# Design review: a nanobody against a DUF6968 domain-containing protein

The target was a DUF6968 domain-containing protein from Mycobacteriaceae.

Target sequence: MDLQFDQPIAEREIERSDGGPDVIVKLGPPRPMNPDLPDAGWYCPYRIESLDAEPLVSFGAGIDGIQAIILSLAKIGDYLNSRTDAGLNFLDMDYCGFLSAKLPPVAPVAGR

Starting nanobody, numbered sequentially along the chain: EVQVVESGGGLVQPGGSLRLSCAASGFTLTDINFLLGWYRQAPGNQHERVAIIDRFGITNYPDSVKGRFTISRDNAKNTGYLQMNSLKSEDTAVYYCAATFDSDTPEDYWGQGTQVTVSS

A model of the two together, with the target as the first chain:
Amino acid sequence: MDLQFDQPIAEREIERSDGGPDVIVKLGPPRPMNPDLPDAGWYCPYRIESLDAEPLVSFGAGIDGIQAIILSLAKIGDYLNSRTDAGLNFLDMDYCGFLSAKLPPVAPVAGR
Amino acid sequence: EVQVVESGGGLVQPGGSLRLSCAASGFTLTDINFLLGWYRQAPGNQHERVAIIDRFGITNYPDSVKGRFTISRDNAKNTGYLQMNSLKSEDTAVYYCAATFDSDTPEDYWGQGTQVTVSS
Repeated sequence: MDLQFDQPIAEREIERSDGGPDVIVKLGPPRPMNPDLPDAGWYCPYRIESLDAEPLVSFGAGIDGIQAIILSLAKIGDYLNSRTDAGLNFLDMDYCGFLSAKLPPVAPVAGR
Repeated sequence: EVQVVESGGGLVQPGGSLRLSCAASGFTLTDINFLLGWYRQAPGNQHERVAIIDRFGITNYPDSVKGRFTISRDNAKNTGYLQMNSLKSEDTAVYYCAATFDSDTPEDYWGQGTQVTVSS
């Protein structure tokens, strides 16, 4: 299984308040978990660059490619939200604009 | 060490029932990347998926077993199950479970299989 991908299907730049370079999130194309058994599920690779000394490379898994993408986005969100040390922001918001596997505790900013 | 081990296979008459178990170790069924499938293979054929379940409890079955087979899990026992009812001779095969979890590589982990034989 190869987590490498040449062209992301989507990416996002996230600013840091600690003076570091922008964090880059790259989402790769979903792929079959087992090429010999296309029914055996899917994974969606992703990479987070410039947050740590080494890029974080991981994936989300699902019954199909859409579920794998959804889970990858949730895993990215959970990771970025856990990094309170970097002061990450997107479009001047305190959250990075990703879904989370947990309900976002910041959702009620305006009493929402 | 990550393992899944199947059990519960055997010889059964047409119309009978069996419950297969898939005991997991080295990961938990509550894993964020949890995906568990049951597959069968008769001699000379490719593996056929007969059931799959994800971390949210969403399931899928092919038409050949829909209504007869049910996948489930017991997180407390760290074990997946395949309930097979109304068995037919065409269900005779080696049955495998395979699972995915949150690791460094997108791999599925396969058991060694359990034989199910449906015969008069």

None of these binders was made or tested; all structures and binding effects are predictions.

## Trial 1: I32L, D102S, P106E

Together, I32L, D102S and P106E were predicted to weaken affinity sharply relative to the starting design, which remained the template for further mutations. In CDR1, I32 had rested against target helix residues L71 and K75. In CDR3, D102 had formed a salt bridge with target K75, and P106 had nestled among target M1, L3, Y43 and F59. The variant could not be placed reliably. Losing the salt bridge and putting a charge in a hydrophobic patch were both plausible causes.

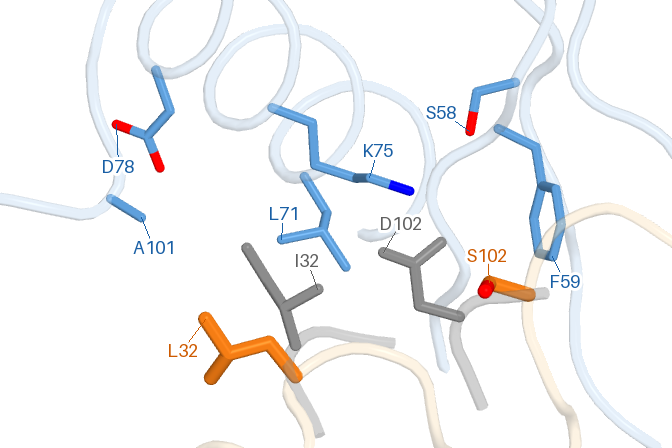
I32L and D102S, overlaid on the template's pose near target F59, L71 and K75, with old side chains gray, new ones orange and target residues blue. Throughout, dashed lines are the polar contacts of just the one model drawn; the description keeps to bonds found in a majority of the models.

## Trial 2: D108L

For D108L, the computed result was tighter binding. Both side chains at this CDR3 position lay against target loop residue M33, and leucine probably suited the nonpolar methionine better than a carboxylate did. Elsewhere, binder I32 gained contact with target A101, while binder I58 eased away from target I63. D108L entered the template.

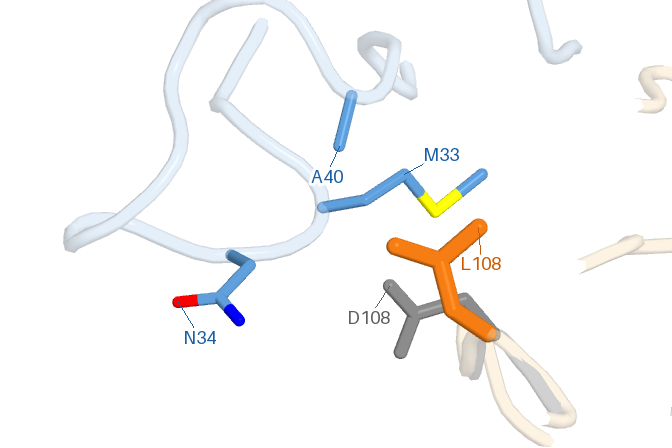
D108L beside target M33, N34 and A40.

## Trial 3: I58N

Once I58N was made, the predicted interaction stayed about as strong as the template's. This CDR2 residue only grazed target I63 and Q67 in either form, with asparagine also brushing target V106. So marginal a contact apparently did not need a hydrophobic side chain. Binder I32 traded target A101 for L71, and the mutation was not kept.

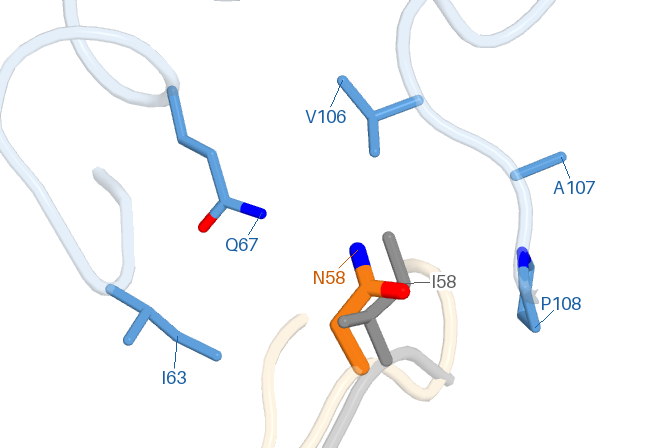
I58N near target I63, Q67 and V106.

## Trial 4: D54L, S103T, L108I

The combination of D54L, S103T and L108I was predicted to weaken affinity greatly. In the template, CDR2 residue D54 lay against target I63 and hydrogen-bonded to target Q67, a bond leucine cannot make. Binder S103 skimmed target F59, and binder L108 met target M33. With no dependable pose for the variant, the damage could not be assigned to one mutation. The template stood.

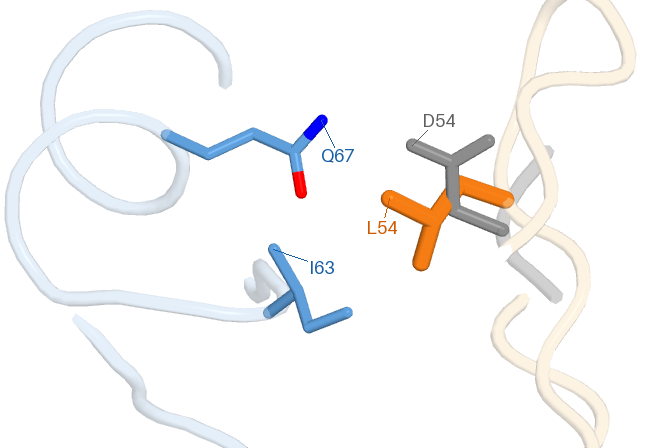
D54L beside target I63 and Q67.

## Trial 5: I32T, N33P, F101V

For I32T, N33P and F101V, computed binding was much weaker, and all were dropped. CDR1 residue N33 had lain along target strand residues F59, G60 and A61, hydrogen-bonding to the backbone of F59 and A61. Proline has no hydrogen-bond donor and restricts the loop, so it may have broken that pairing. Binder I32 had contacted target K75 and A101, while binder F101 only brushed target F59. The new contacts were unknown because the variant's placement was uncertain.

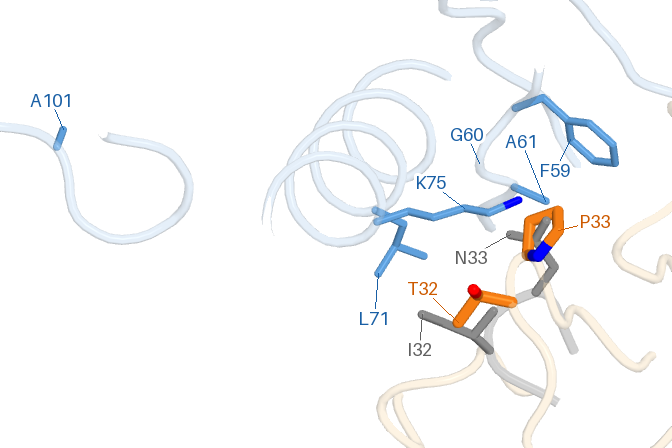
N33P and I32T near target F59, G60, A61 and K75.

## Trial 6: N33F

With N33F in place, the modelled interaction was undermined. Phenylalanine lost both backbone hydrogen bonds and found no stable partner. Binder I32 also left target K75 and A101, while binder F34 moved against target A61, L71 and K75. This suggested a CDR1 rearrangement in which new packing failed to replace the polar pairing with the strand. The template kept N33.

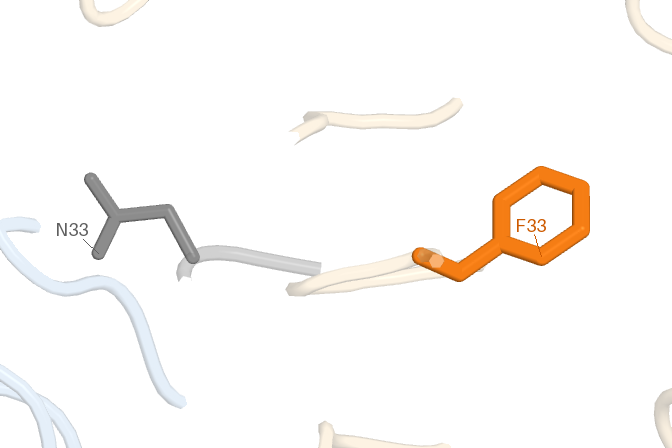
N33F, with the old binder overlaid on the new pose and no target residue close enough to draw.

## Trial 7: D54G, D102P, E107R

D54G, D102P and E107R were together predicted to weaken affinity. Glycine gave up the hydrogen bond to target Q67 and most of the contact with target I63, while proline removed the salt bridge to target K75. Binder position 107 stayed at the fringe of target M33. Binder L35, R55 and I58 gained contacts with target G41, L71 and I63, respectively, but these apparently could not offset the lost aspartates. The set was discarded.

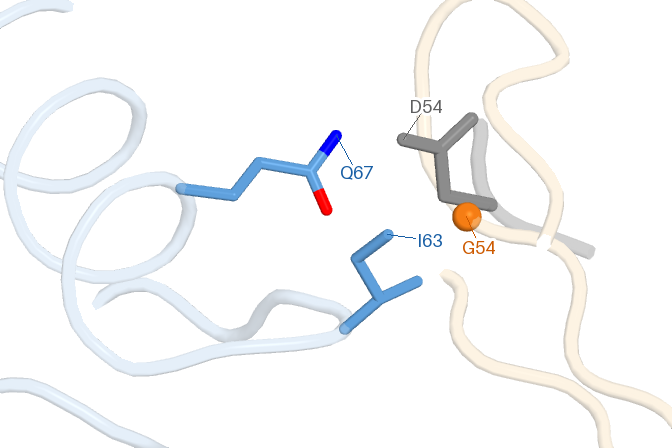
D54G beside target I63 and Q67.

## Trial 8: S103L

Computed binding for S103L was weaker, so serine stayed. Both side chains at this CDR3 position made only glancing contact with target F59, and nothing else changed at the interface. The contacts did not explain the loss.

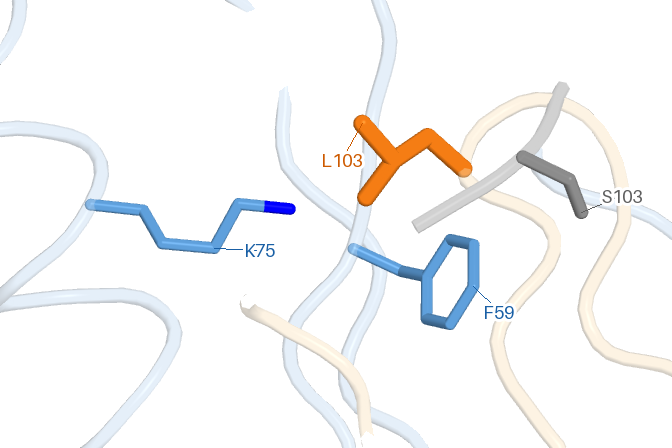
S103L near target F59 and K75.

## Trial 9: T105I

After T105I, the predicted interaction was essentially preserved. The CDR3 threonine had lightly touched target M1 and F59, and isoleucine reached only F59. The added hydrophobic surface seemed to find nothing to settle against, and the template was unchanged.

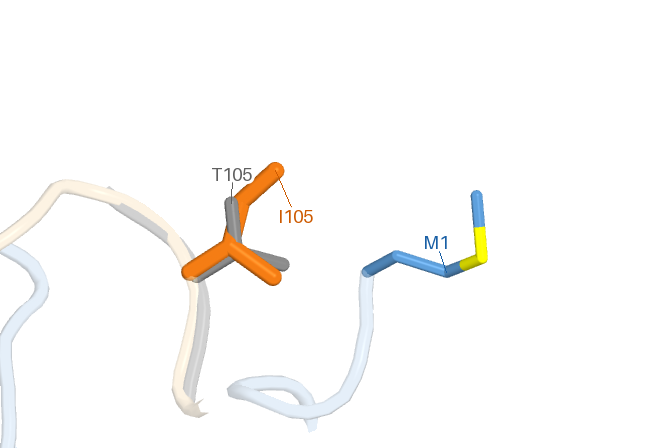
T105I near target M1.

## Trial 10: I52Y, F56I, T100V

As a group, I52Y, F56I and T100V were predicted to lower affinity. Each position kept its target partner: I63 and P105 for CDR2 residues 52 and 56, and M33 for CDR3 residue 100. However, binder L35 lost target I63, and framework R49 shifted its packing from target D39 to I63, while binder R55 gained target L71. The bulkier tyrosine may have crowded its neighbours around I63, though it was not tried alone. None was adopted here.

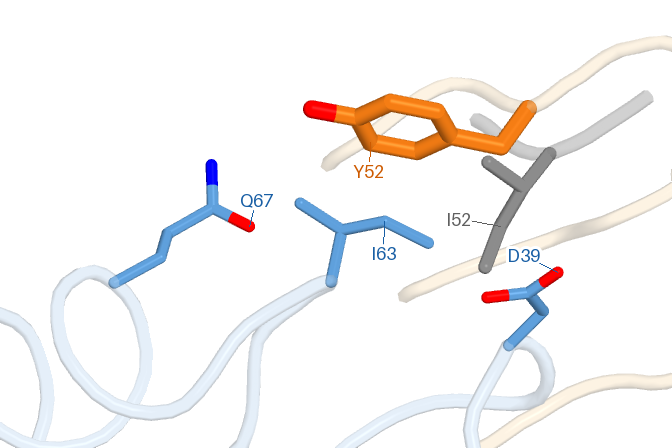
I52Y among target D39, I63 and Q67.

## Trial 11: I58N, T100V, F101I

For I58N, T100V and F101I, the computed result was tighter binding, and all three joined the template. Binder V100 retained target M33 and added target F59, plausibly because a methyl in place of a hydroxyl suited those nonpolar partners. Binder N58 and I101 remained peripheral, and binder I32 lost target A101. No mutation could take sole credit: I58N had been neutral alone, and T100V had also appeared in an unfavorable combination.

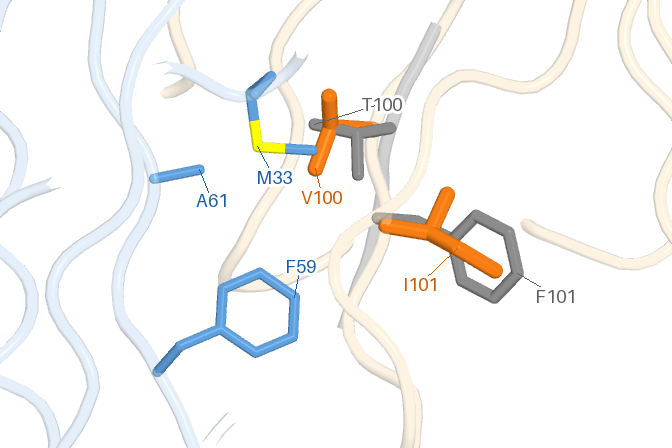
T100V and F101I near target M33, F59 and A61.

## Trial 12: R55F, N60G, D104I

Once R55F, N60G and D104I were made, the predicted interaction was severely undermined. CDR2 residue R55 had leaned on target L71, whereas phenylalanine merely grazed target A101, which binder I32 also picked up. Binder position 60 had no lasting contact in either form, and position 104 only skimmed target L3. The lost helix contact or altered loop shapes may have contributed, but the size of the drop was poorly explained. The template stood.

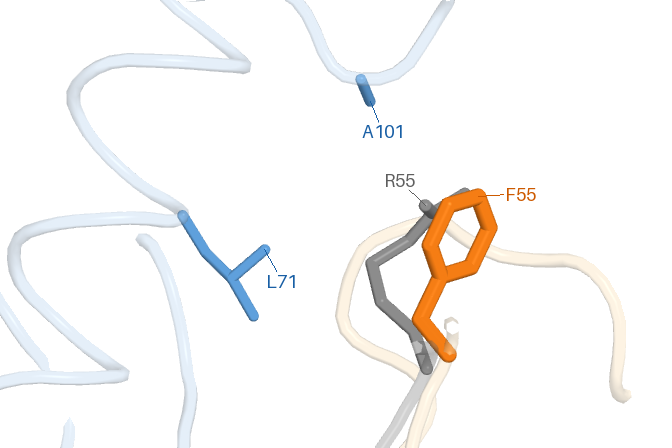
R55F near target L71 and A101.

## Trial 13: D54L

On its own, D54L was predicted to weaken affinity greatly, and it was rejected. In this template, aspartate lay against target I63, while leucine only brushed target Q67. Binder N33 lost target G60 and binder L35 lost target I63, although binder I32 gained target A101. Taken with the glycine variant, this suggested that aspartate's size and polarity helped seat the binder around I63. D54L might also have accounted for much of trial 4.

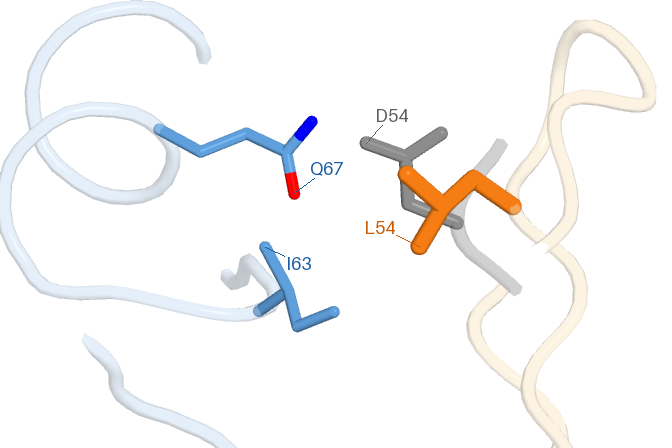
D54L next to target I63 and Q67.

## Trial 14: F34L, T59N, N60D

Computed binding for F34L, T59N and N60D was tighter, and this variant became the template. CDR1 position 34 had no stable target partner before or after. In CDR2, position 59 stayed at the edge of target I63, and D60 newly came within light contact of it. Such small differences did not explain the gain, though an indirect effect on loop shape was possible.

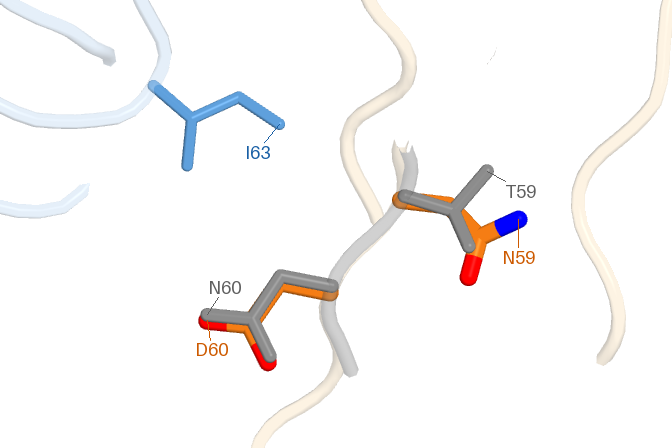
T59N and N60D near target I63.

## Trial 15: P106Q

With P106Q in place, the modelled interaction was weakened. Glutamine kept proline's contacts with target L3, M33, Y43 and F59 but lost M1. Framework H47 also lost target L37, while binder V100 gained target F59. A compact, nonpolar ring probably fitted this hydrophobic patch better than a flexible polar chain, consistent with the glutamate variant in trial 1. Proline was retained.

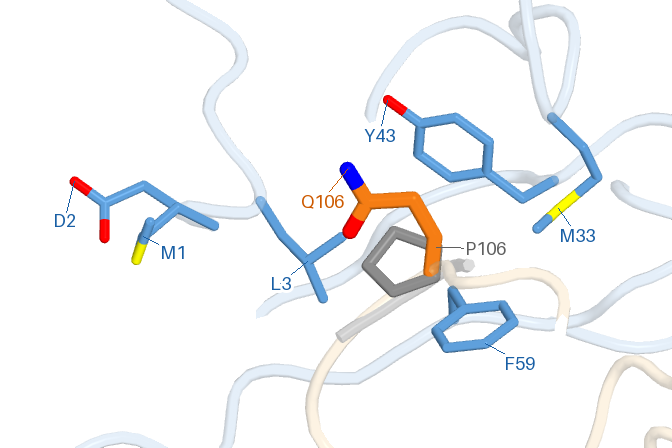
P106Q among target M1, L3, M33, Y43 and F59.

## Trial 16: N33L, I52L, S103V

N33L, I52L and S103V were jointly predicted to reduce affinity, and none was kept. Binder L52 still met target I63, and binder V103 still skimmed target F59, but L33 lost its hold on the target strand. Binder L34 moved onto target F59 and A61, and binder N58 hydrogen-bonded to target Q67. Meanwhile, binder I32, L35 and Y39 lost target L71, I63 and A40, respectively. The resemblance to N33F pointed to the missing asparagine as a likely cause.

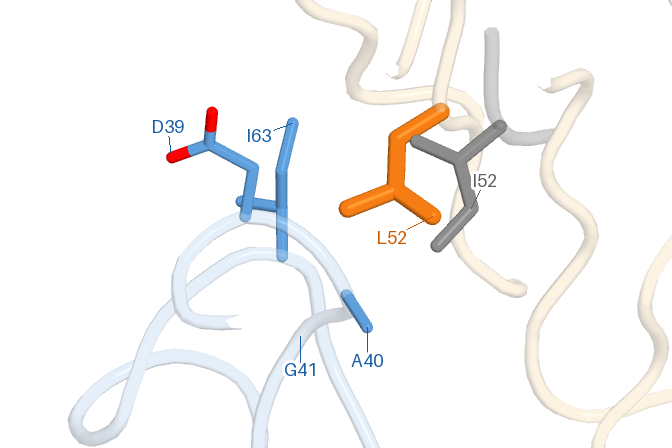
I52L near target D39, A40, G41 and I63.

## Trial 17: T105I

For T105I on the updated template, computed binding was about the same. Isoleucine again kept a faint contact with target F59 and lost that with target M1. Binder P106 also lost M1, which suggested that this contact alone mattered little. Threonine stayed.

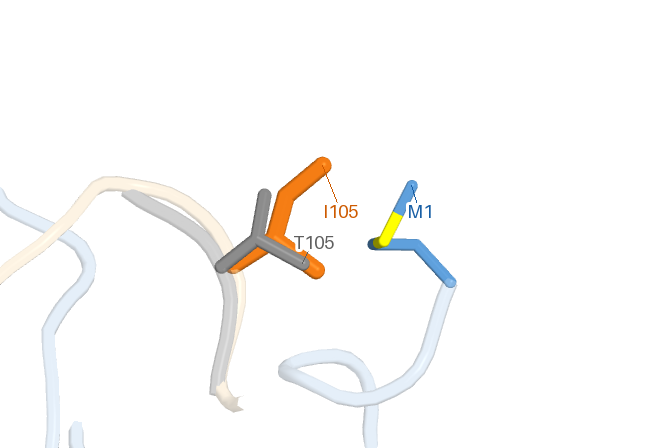
T105I beside target M1.

## Trial 18: D102T, T105D, E107V

Once D102T, T105D and E107V were made, the predicted interaction was much weaker. Binder T102 lost the salt bridge to target K75 and only grazed target F59. Binder D105 sat near target D2, where like charges may have repelled, while binder V107 remained marginal to target M33. The lost salt bridge was a likely contributor, though it was not isolated. The template was unchanged.

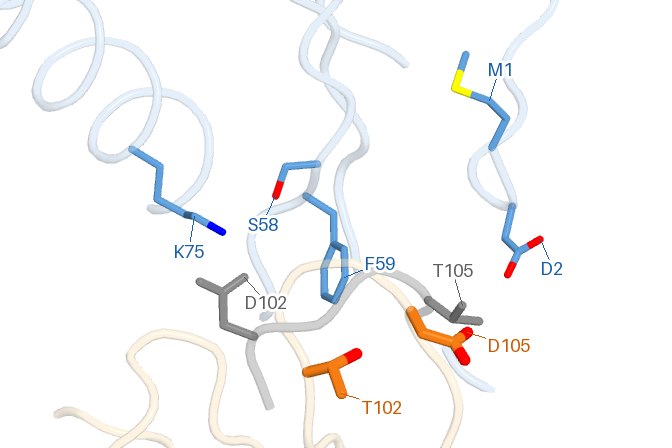
T105D and D102T near target D2, F59 and K75.

## The final design and what the predictions favor

The best design came from trial 14 and carried F34L, I58N, T59N, N60D, T100V, F101I and D108L. Its predicted binding was far better than the starting nanobody's, and its interface was modelled with confidence.

Final sequence: EVQVVESGGGLVQPGGSLRLSCAASGFTLTDINLLLGWYRQAPGNQHERVAIIDRFGNNDYPDSVKGRFTISRDNAKNTGYLQMNSLKSEDTAVYYCAAVIDSDTPELYWGQGTQVTVSS

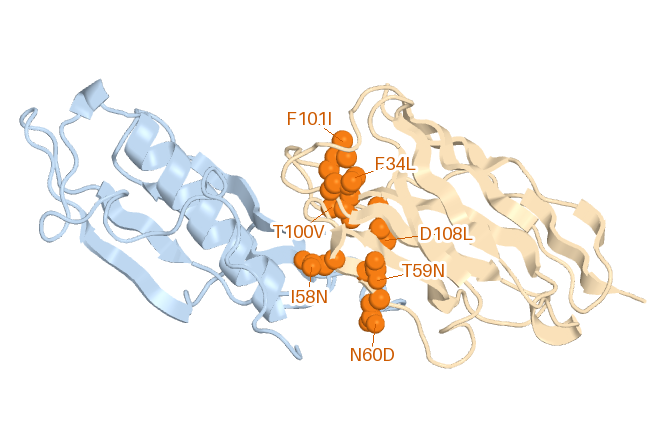
The final complex, with the target pale blue, the binder pale orange and side chains that differ from the start as orange spheres.

The predictions favored keeping three polar binder residues: N33 to hydrogen-bond with the backbone of target F59 and A61, D54 beside target I63, and D102 opposite target K75. Every variant that replaced one fared worse, although D102 was never changed alone.

Around these, they favored nonpolar binder side chains: I32 against target L71 and K75, L35 and I52 around target I63, P106 in the patch around target Y43 and F59, and V100 and L108 near target M33. D108L was the only gain traced to a single mutation, though its packing against M33 did not persist in the final model. In that model, binder F56 met target L71, and framework Y39, H47, R49 and W110, none of them mutated, held the target loop spanning L37 to A40.

The predictions argued against hydrophobic replacements for binder N33 or D54, flexible polar side chains at 106, loss of the charge at 102, and leucine at 103. At the rim, isoleucine at binder position 58 or 105 offered no predicted advantage over a polar residue.